A phenylalanine on one of the target's helices sits at the centre of this binding site, surrounded by side chains from a nanobody. The target is a plasmid stabilization system protein from Campylobacter, and the binder is a 123-residue VHH. All structures and binding outcomes here are computed, and none has been tested by experiment.

Target sequence: MNIKFSERFHQNLDEILAFIAKDSIEKAVKFRDELYEKISGAAFMPRRFRKNGLTANDNIRDLIFKGYVVIFEISDENIEILGIYKNNLWQKP

Starting nanobody: EVQLVESGGGLVKPGGSLRLSCAASGRTGGILSMAWFRQAPGKEREFVSAINDGGSTEYADSVKGRFTISRDNAKNSLYLQMNSLRAEDTAVYYCAAIAMEYDGGVPYFIMYWGQGTLVTVSS

Numbering runs sequentially along each chain, not by an antibody scheme. The central phenylalanine is the target's Phe44. Around it gather the binder's Ser33 and Ala35 (CDR1), Ala50 (CDR2), Ile98 and Met111 (CDR3), and the framework's Phe37 and Phe47. CDR2 also meets the target's Glu37 and Arg48, while CDR3 reaches its N-terminal strand. Each design makes swaps in the current lead, which at first is the starting nanobody.

The first design is p.Phe109Val + p.Met111Ser, both in CDR3. Phe109 forms a backbone-to-backbone hydrogen bond with the target's Ile3 and nestles among Ile3, Phe5, Tyr36, Ile39 and Ser40. Met111 makes a backbone hydrogen bond to the target's Asn2 and rests against Ala43 and Phe44. Predicted binding is far weaker, and no reliable pose emerges. The shorter side chains probably give up hydrophobic contact, though the loss cannot be divided between them.

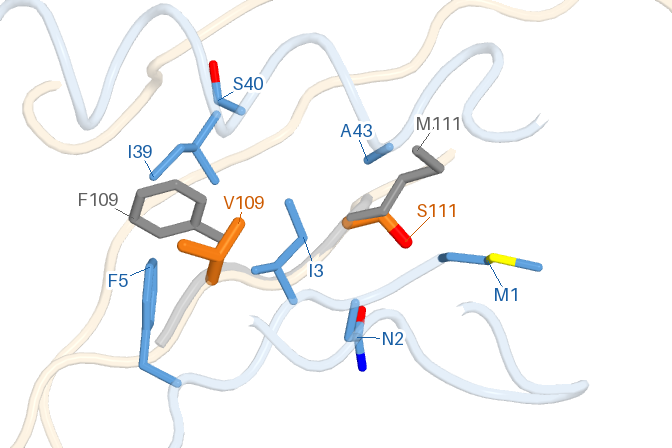
The p.Phe109Val + p.Met111Ser variant is laid onto the earlier pose, with old side chains gray, new ones orange, and target residues including Asn2, Ile3, Phe5 and Ala43 blue. Here and below, any dashes link polar atoms that lie close in one sampled model; the text follows the consensus of the predictions, so the two can differ.

The swap p.Phe109Tyr adds a hydroxyl to the same ring, between the target's strand and helix. This design is predicted to bind far worse and cannot be placed with confidence. A likely reason is that this largely nonpolar pocket offers the hydroxyl neither room nor a good hydrogen-bond partner.

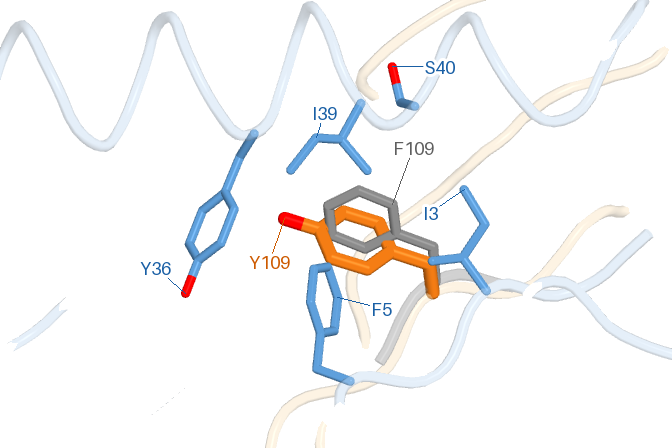
The p.Phe109Tyr variant is overlaid on the earlier pose among target Ile3, Phe5, Tyr36, Ile39 and Ser40.

In CDR1, p.Ser33Thr alters a residue that hydrogen-bonds to the target's Ser40 and touches Phe44. Predicted binding is much weaker, with no dependable pose. Threonine keeps the hydroxyl but adds a methyl branch, which suggests that space here is tight.

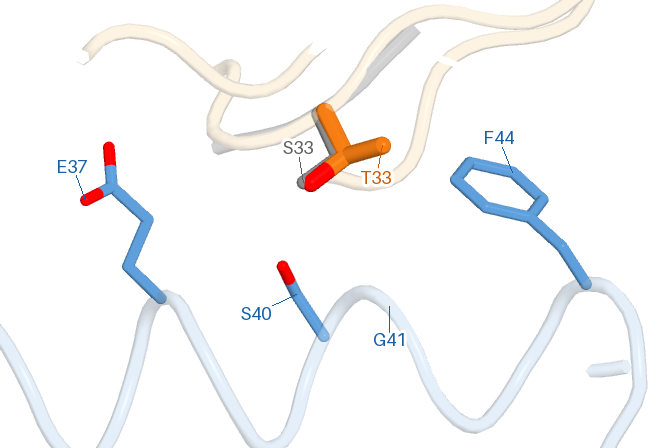
The p.Ser33Thr variant is set on the earlier pose beside target Glu37, Ser40, Gly41 and Phe44.

With p.Phe109Leu, an aliphatic side chain replaces the ring that contacts the target's Phe5, Tyr36 and their neighbours. The design is predicted to bind far worse, and its placement is uncertain. Hydrophobicity alone seems insufficient: the pocket probably suits phenylalanine's flat shape and reach.

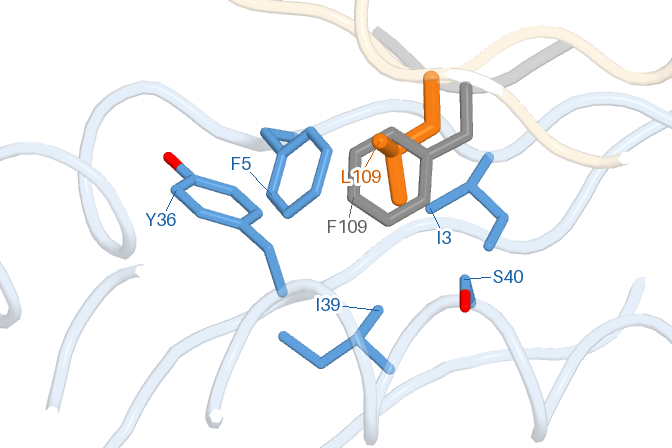
The swap p.Phe109Leu is shown with target Ile3, Phe5, Tyr36, Ile39 and Ser40.

Next comes p.Ala35Phe + p.Glu58Trp. Ala35 lies against the target's Phe44, and Glu58, in CDR2, forms a salt bridge with its Arg48. Predicted binding is weaker. There is no trustworthy pose to inspect, but tryptophan cannot supply the negative charge, and a ring at position 35 may crowd Phe44. Either could contribute.

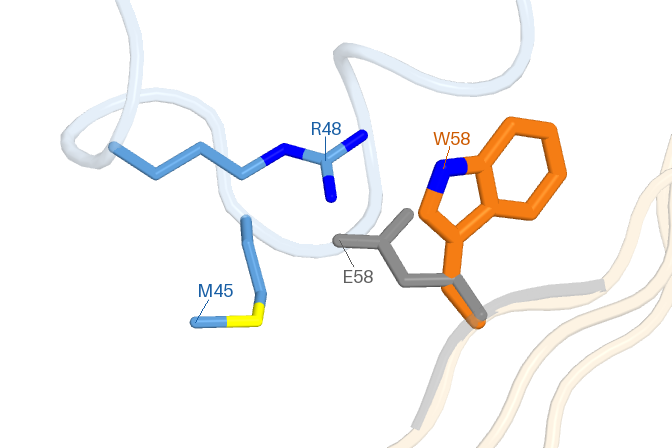
The swap p.Glu58Trp is laid onto the earlier pose near target Met45 and Arg48.

The design p.Asn52Ser + p.Asp53Tyr changes two CDR2 residues facing the target's Glu37. Asn52 touches it, while Asp53 makes a backbone hydrogen bond to it and holds a like charge close by. This design is predicted to bind better and becomes the current lead, with both swaps carried forward. Ser52 keeps the contact and adds a hydrogen bond to Glu37, and Tyr53 retains the backbone bond. The new bond, relief of charge repulsion, or both may explain the gain.

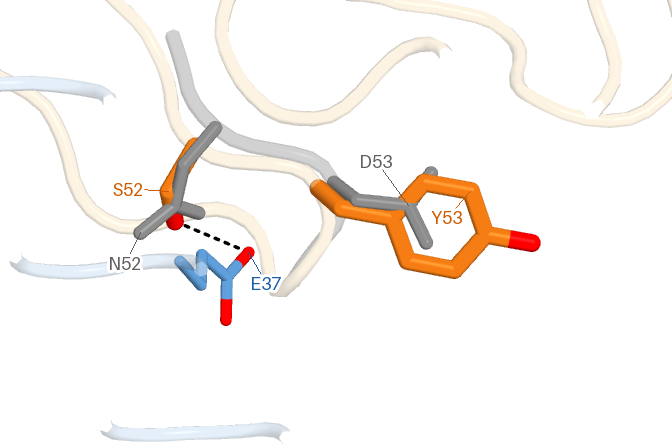
The swaps p.Asn52Ser + p.Asp53Tyr appear beside target Glu37.

On this lead, p.Ser33Tyr puts an aromatic ring where serine meets the target's Ser40 and Phe44. Predicted binding is far weaker, and the complex has no convincing arrangement. Like threonine, tyrosine has a hydroxyl but takes more room, so position 33 appears to need a very small residue.

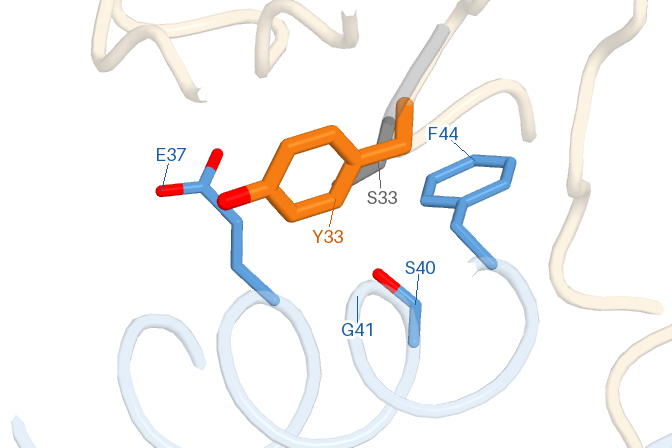
The swap p.Ser33Tyr is drawn with target Glu37, Ser40, Gly41 and Phe44.

In p.Met34Lys + p.Glu58Tyr, the CDR1 methionine only grazes the target's Phe44, whereas Glu58 rests against Arg48 and pairs with its charge. The design is predicted to bind much worse, leaving the new contacts unknown. Tyrosine cannot form the salt bridge. Also, this methionine usually points into a nanobody's core, where lysine could unsettle the fold.

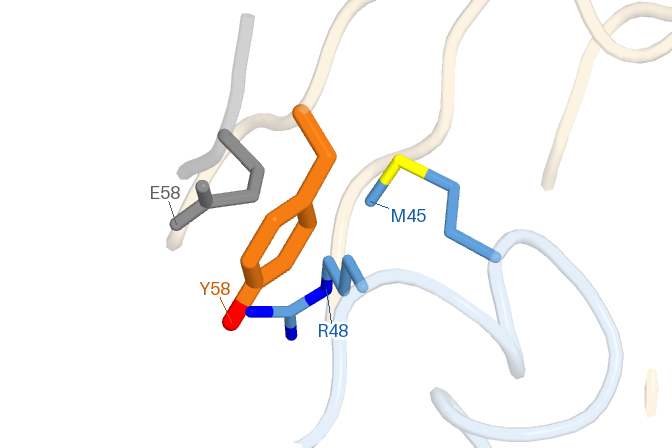
The swap p.Glu58Tyr is shown near target Met45 and Arg48.

The pair p.Met34His + p.Phe109Arg replaces that same methionine and the ring lodged between the target's Ile3 and Tyr36. Predicted binding is far weaker, again without a reliable pose. A charged arginine is a plausible mismatch for a pocket that disfavours even tyrosine, although His34 may add its own cost.

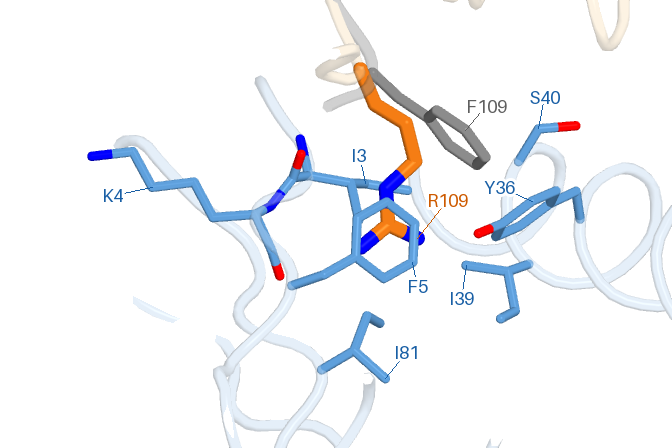
The swap p.Phe109Arg is overlaid on the earlier pose among target residues including Ile3, Phe5, Tyr36 and Ile39.

With p.Ala35Ile + p.Met100Arg, the affected contacts are Ala35 against the target's Phe44 and Met100, in CDR3, against its Tyr36. The design is predicted to bind far worse, and its geometry is unresolved. Branched isoleucine may fit poorly beside Phe44, or arginine may be a poor substitute for methionine's nonpolar contact.

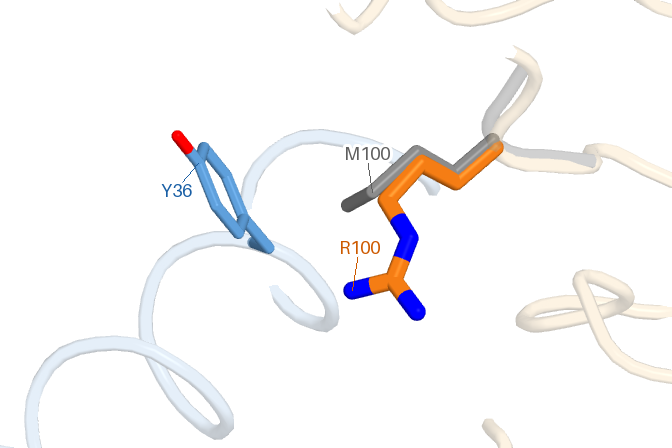
The swap p.Met100Arg is placed on the earlier pose next to target Tyr36.

The design p.Gly54Lys + p.Ile98Met spans CDR2 and CDR3. Gly54 makes a backbone hydrogen bond to the target's Glu37, and Ile98 touches its Ser40, Ala43 and Phe44. Predicted binding is about the same, so the current lead stays. Lys54 keeps the backbone bond and gains a salt bridge to the target's Glu34. Met98 holds on to Ser40 but trades Ala43 and Phe44 for Ile3. Gains and losses may cancel, or both swaps may matter little.

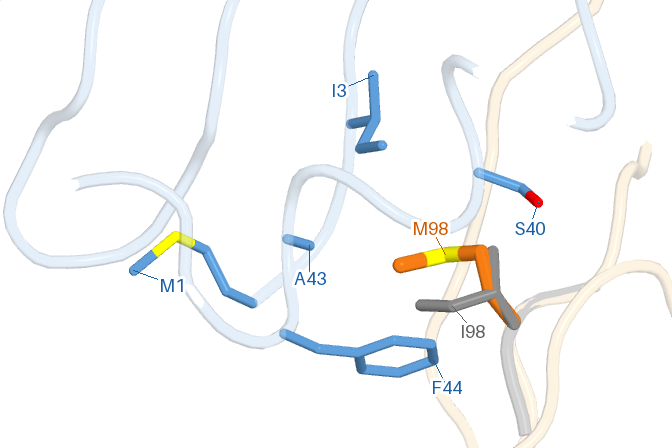
The swap p.Ile98Met appears with target Met1, Ile3, Ser40, Ala43 and Phe44.

The single swap p.Tyr53Arg changes a residue whose contact is a backbone hydrogen bond to the target's Glu37. Predicted binding is stronger, and this becomes the current lead. Arg53 forms a salt bridge with Glu37 in place of that bond, while Ser52 loses its own hydrogen bond. Position 53 has now gone from negative to neutral to positive, and charge complementarity is the likely benefit.

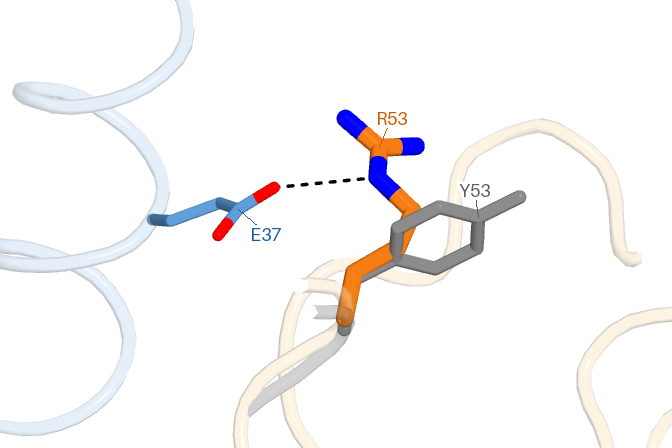
The swap p.Tyr53Arg is shown beside target Glu37.

In p.Arg53Tyr + p.Gly54Thr, both old residues engage the target's Glu37, Arg53 by its salt bridge and Gly54 through the backbone. The design is predicted to bind worse. Tyr53 and Thr54 make backbone bonds to Glu37, Thr54 adds a further hydrogen bond and close contact, and Ser52 regains its bond. However, the salt bridge is gone, as is Met111's bond to the target's Asn2. The added hydrogen bonds apparently do not repay these losses.

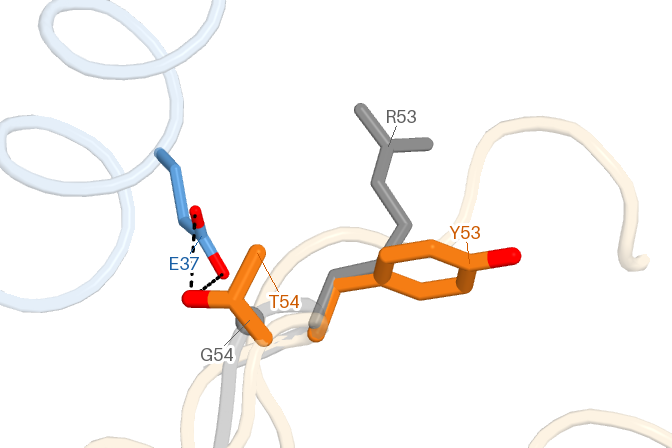
The swaps p.Arg53Tyr + p.Gly54Thr are drawn with target Glu37.

The design p.Leu32Tyr + p.Ile98Val enlarges one side chain and trims another. Leu32, in CDR1, touches the target's Ser40, while Ile98 meets Ser40, Ala43 and Phe44. Predicted binding is stronger, and both swaps join the current lead. Tyr32 spreads across the target's Tyr36, Glu37 and Ser40, and Val98 keeps Ser40 and Phe44. Ser52 recovers its hydrogen bond to Glu37, which Arg53 is now modelled as meeting through a backbone bond instead of a salt bridge. Broader coverage of the helix plausibly helps, but neither swap is tested alone.

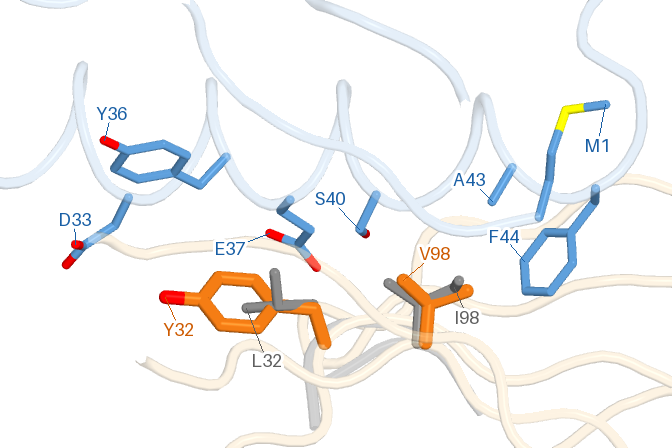
The swaps p.Leu32Tyr + p.Ile98Val appear among target residues including Tyr36, Glu37, Ser40 and Phe44.

With p.Tyr32Phe + p.Phe109Tyr, a hydroxyl leaves the ring lying on the target's Tyr36, Glu37 and Ser40, and one joins the ring beside its Ile3 and Phe5. The design is predicted to bind far worse, with no credible pose. Tyr109 alone causes a large drop in the starting nanobody, so it could account for this result, which says little about Phe32.

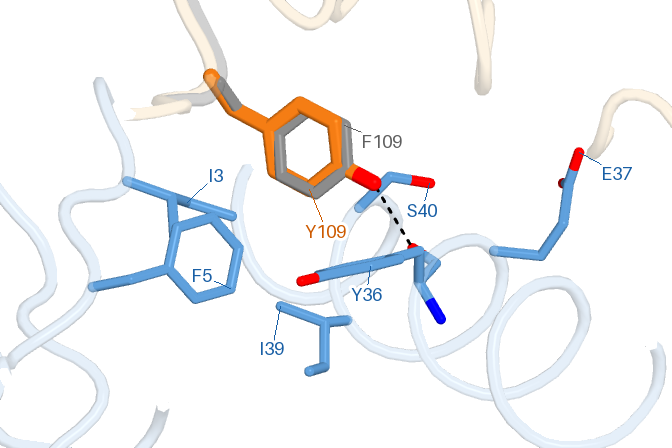
The swap p.Phe109Tyr is shown with target residues including Ile3, Phe5, Tyr36 and Ile39.

The pair p.Ala35Val + p.Glu58Ser revisits the alanine against the target's Phe44 and the glutamate paired with its Arg48. Predicted binding is weaker. Val35 still contacts Phe44, but Ser58 merely brushes the target's Met45. Elsewhere, Val98 gains contact with Ala43, Tyr32 loses Ser40, and Arg53 loses its backbone bond to Glu37. The missing salt bridge is one likely cost, and valine's bulk may also shift the fit.

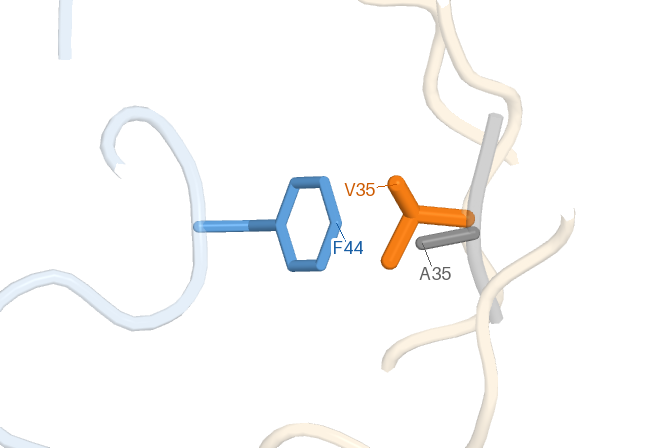
The swap p.Ala35Val is drawn against target Phe44.

In p.Gly54Ser + p.Ile110Leu, the glycine has its backbone bond to the target's Glu37, and the CDR3 isoleucine touches Asn2. Predicted binding is essentially unchanged, and neither swap is kept. Ser54 adds a hydrogen bond to Glu37 as Arg53 loses one, perhaps an even exchange, while Leu110 preserves the Asn2 contact.

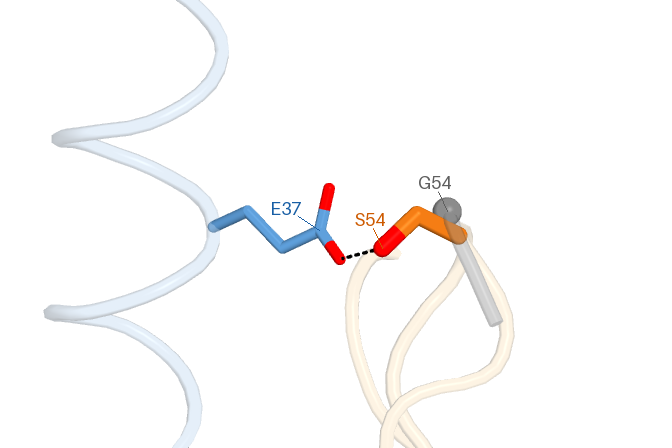
The swap p.Gly54Ser appears next to target Glu37.

The best design overall is p.Leu32Tyr + p.Asn52Ser + p.Asp53Arg + p.Ile98Val. It is predicted to bind far better than the starting nanobody, and its interface is modelled with confidence.

Final nanobody: EVQLVESGGGLVKPGGSLRLSCAASGRTGGIYSMAWFRQAPGKEREFVSAISRGGSTEYADSVKGRFTISRDNAKNSLYLQMNSLRAEDTAVYYCAAVAMEYDGGVPYFIMYWGQGTLVTVSS

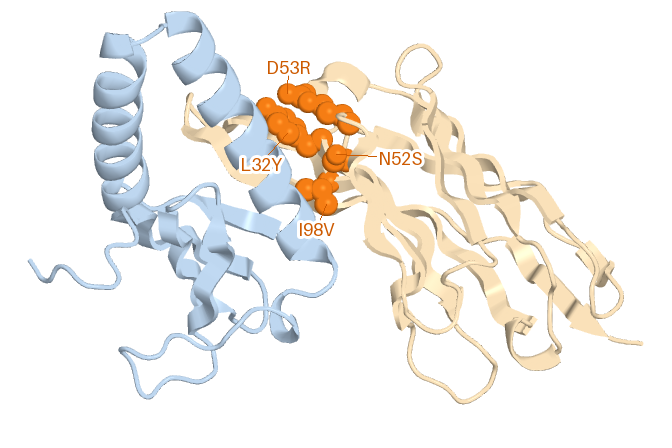
The whole final complex shows the target in pale blue and the binder in pale orange, with side chains that differ from the start as orange spheres.

Against this target, the predictions favor a close fit around Phe44 and in the pocket between strand and helix. The binder's Phe109 fills that pocket and bonds to the backbone of the target's Ile3, supported by Met100 on Tyr36 and Met111 on Asn2, Ala43 and Phe44. The rest of the enclosure around Phe44 combines the binder's small Ser33, Ala35 and Ala50 with its hydrophobic Phe37, Phe47 and Val98.

At the edges, the predictions favor complementary charge: arginine at binder position 53 near the target's Glu37, and probably glutamate at 58 opposite Arg48. A hydrogen-bonding serine at 52 and a broad tyrosine at 32 belong to favorable pairs of swaps, while positions 54, 98 and 110 appear to allow some variety.

The clearest things to avoid are replacing Phe109, even with tyrosine or leucine, and enlarging Ser33. An acidic residue at 53 also looks unfavorable. Enlarging Ala35, removing the charge at 58, or putting polar residues in place of Met34, Met100 or Met111 accompanies weaker predicted binding too, although each of those changes is seen only alongside another swap.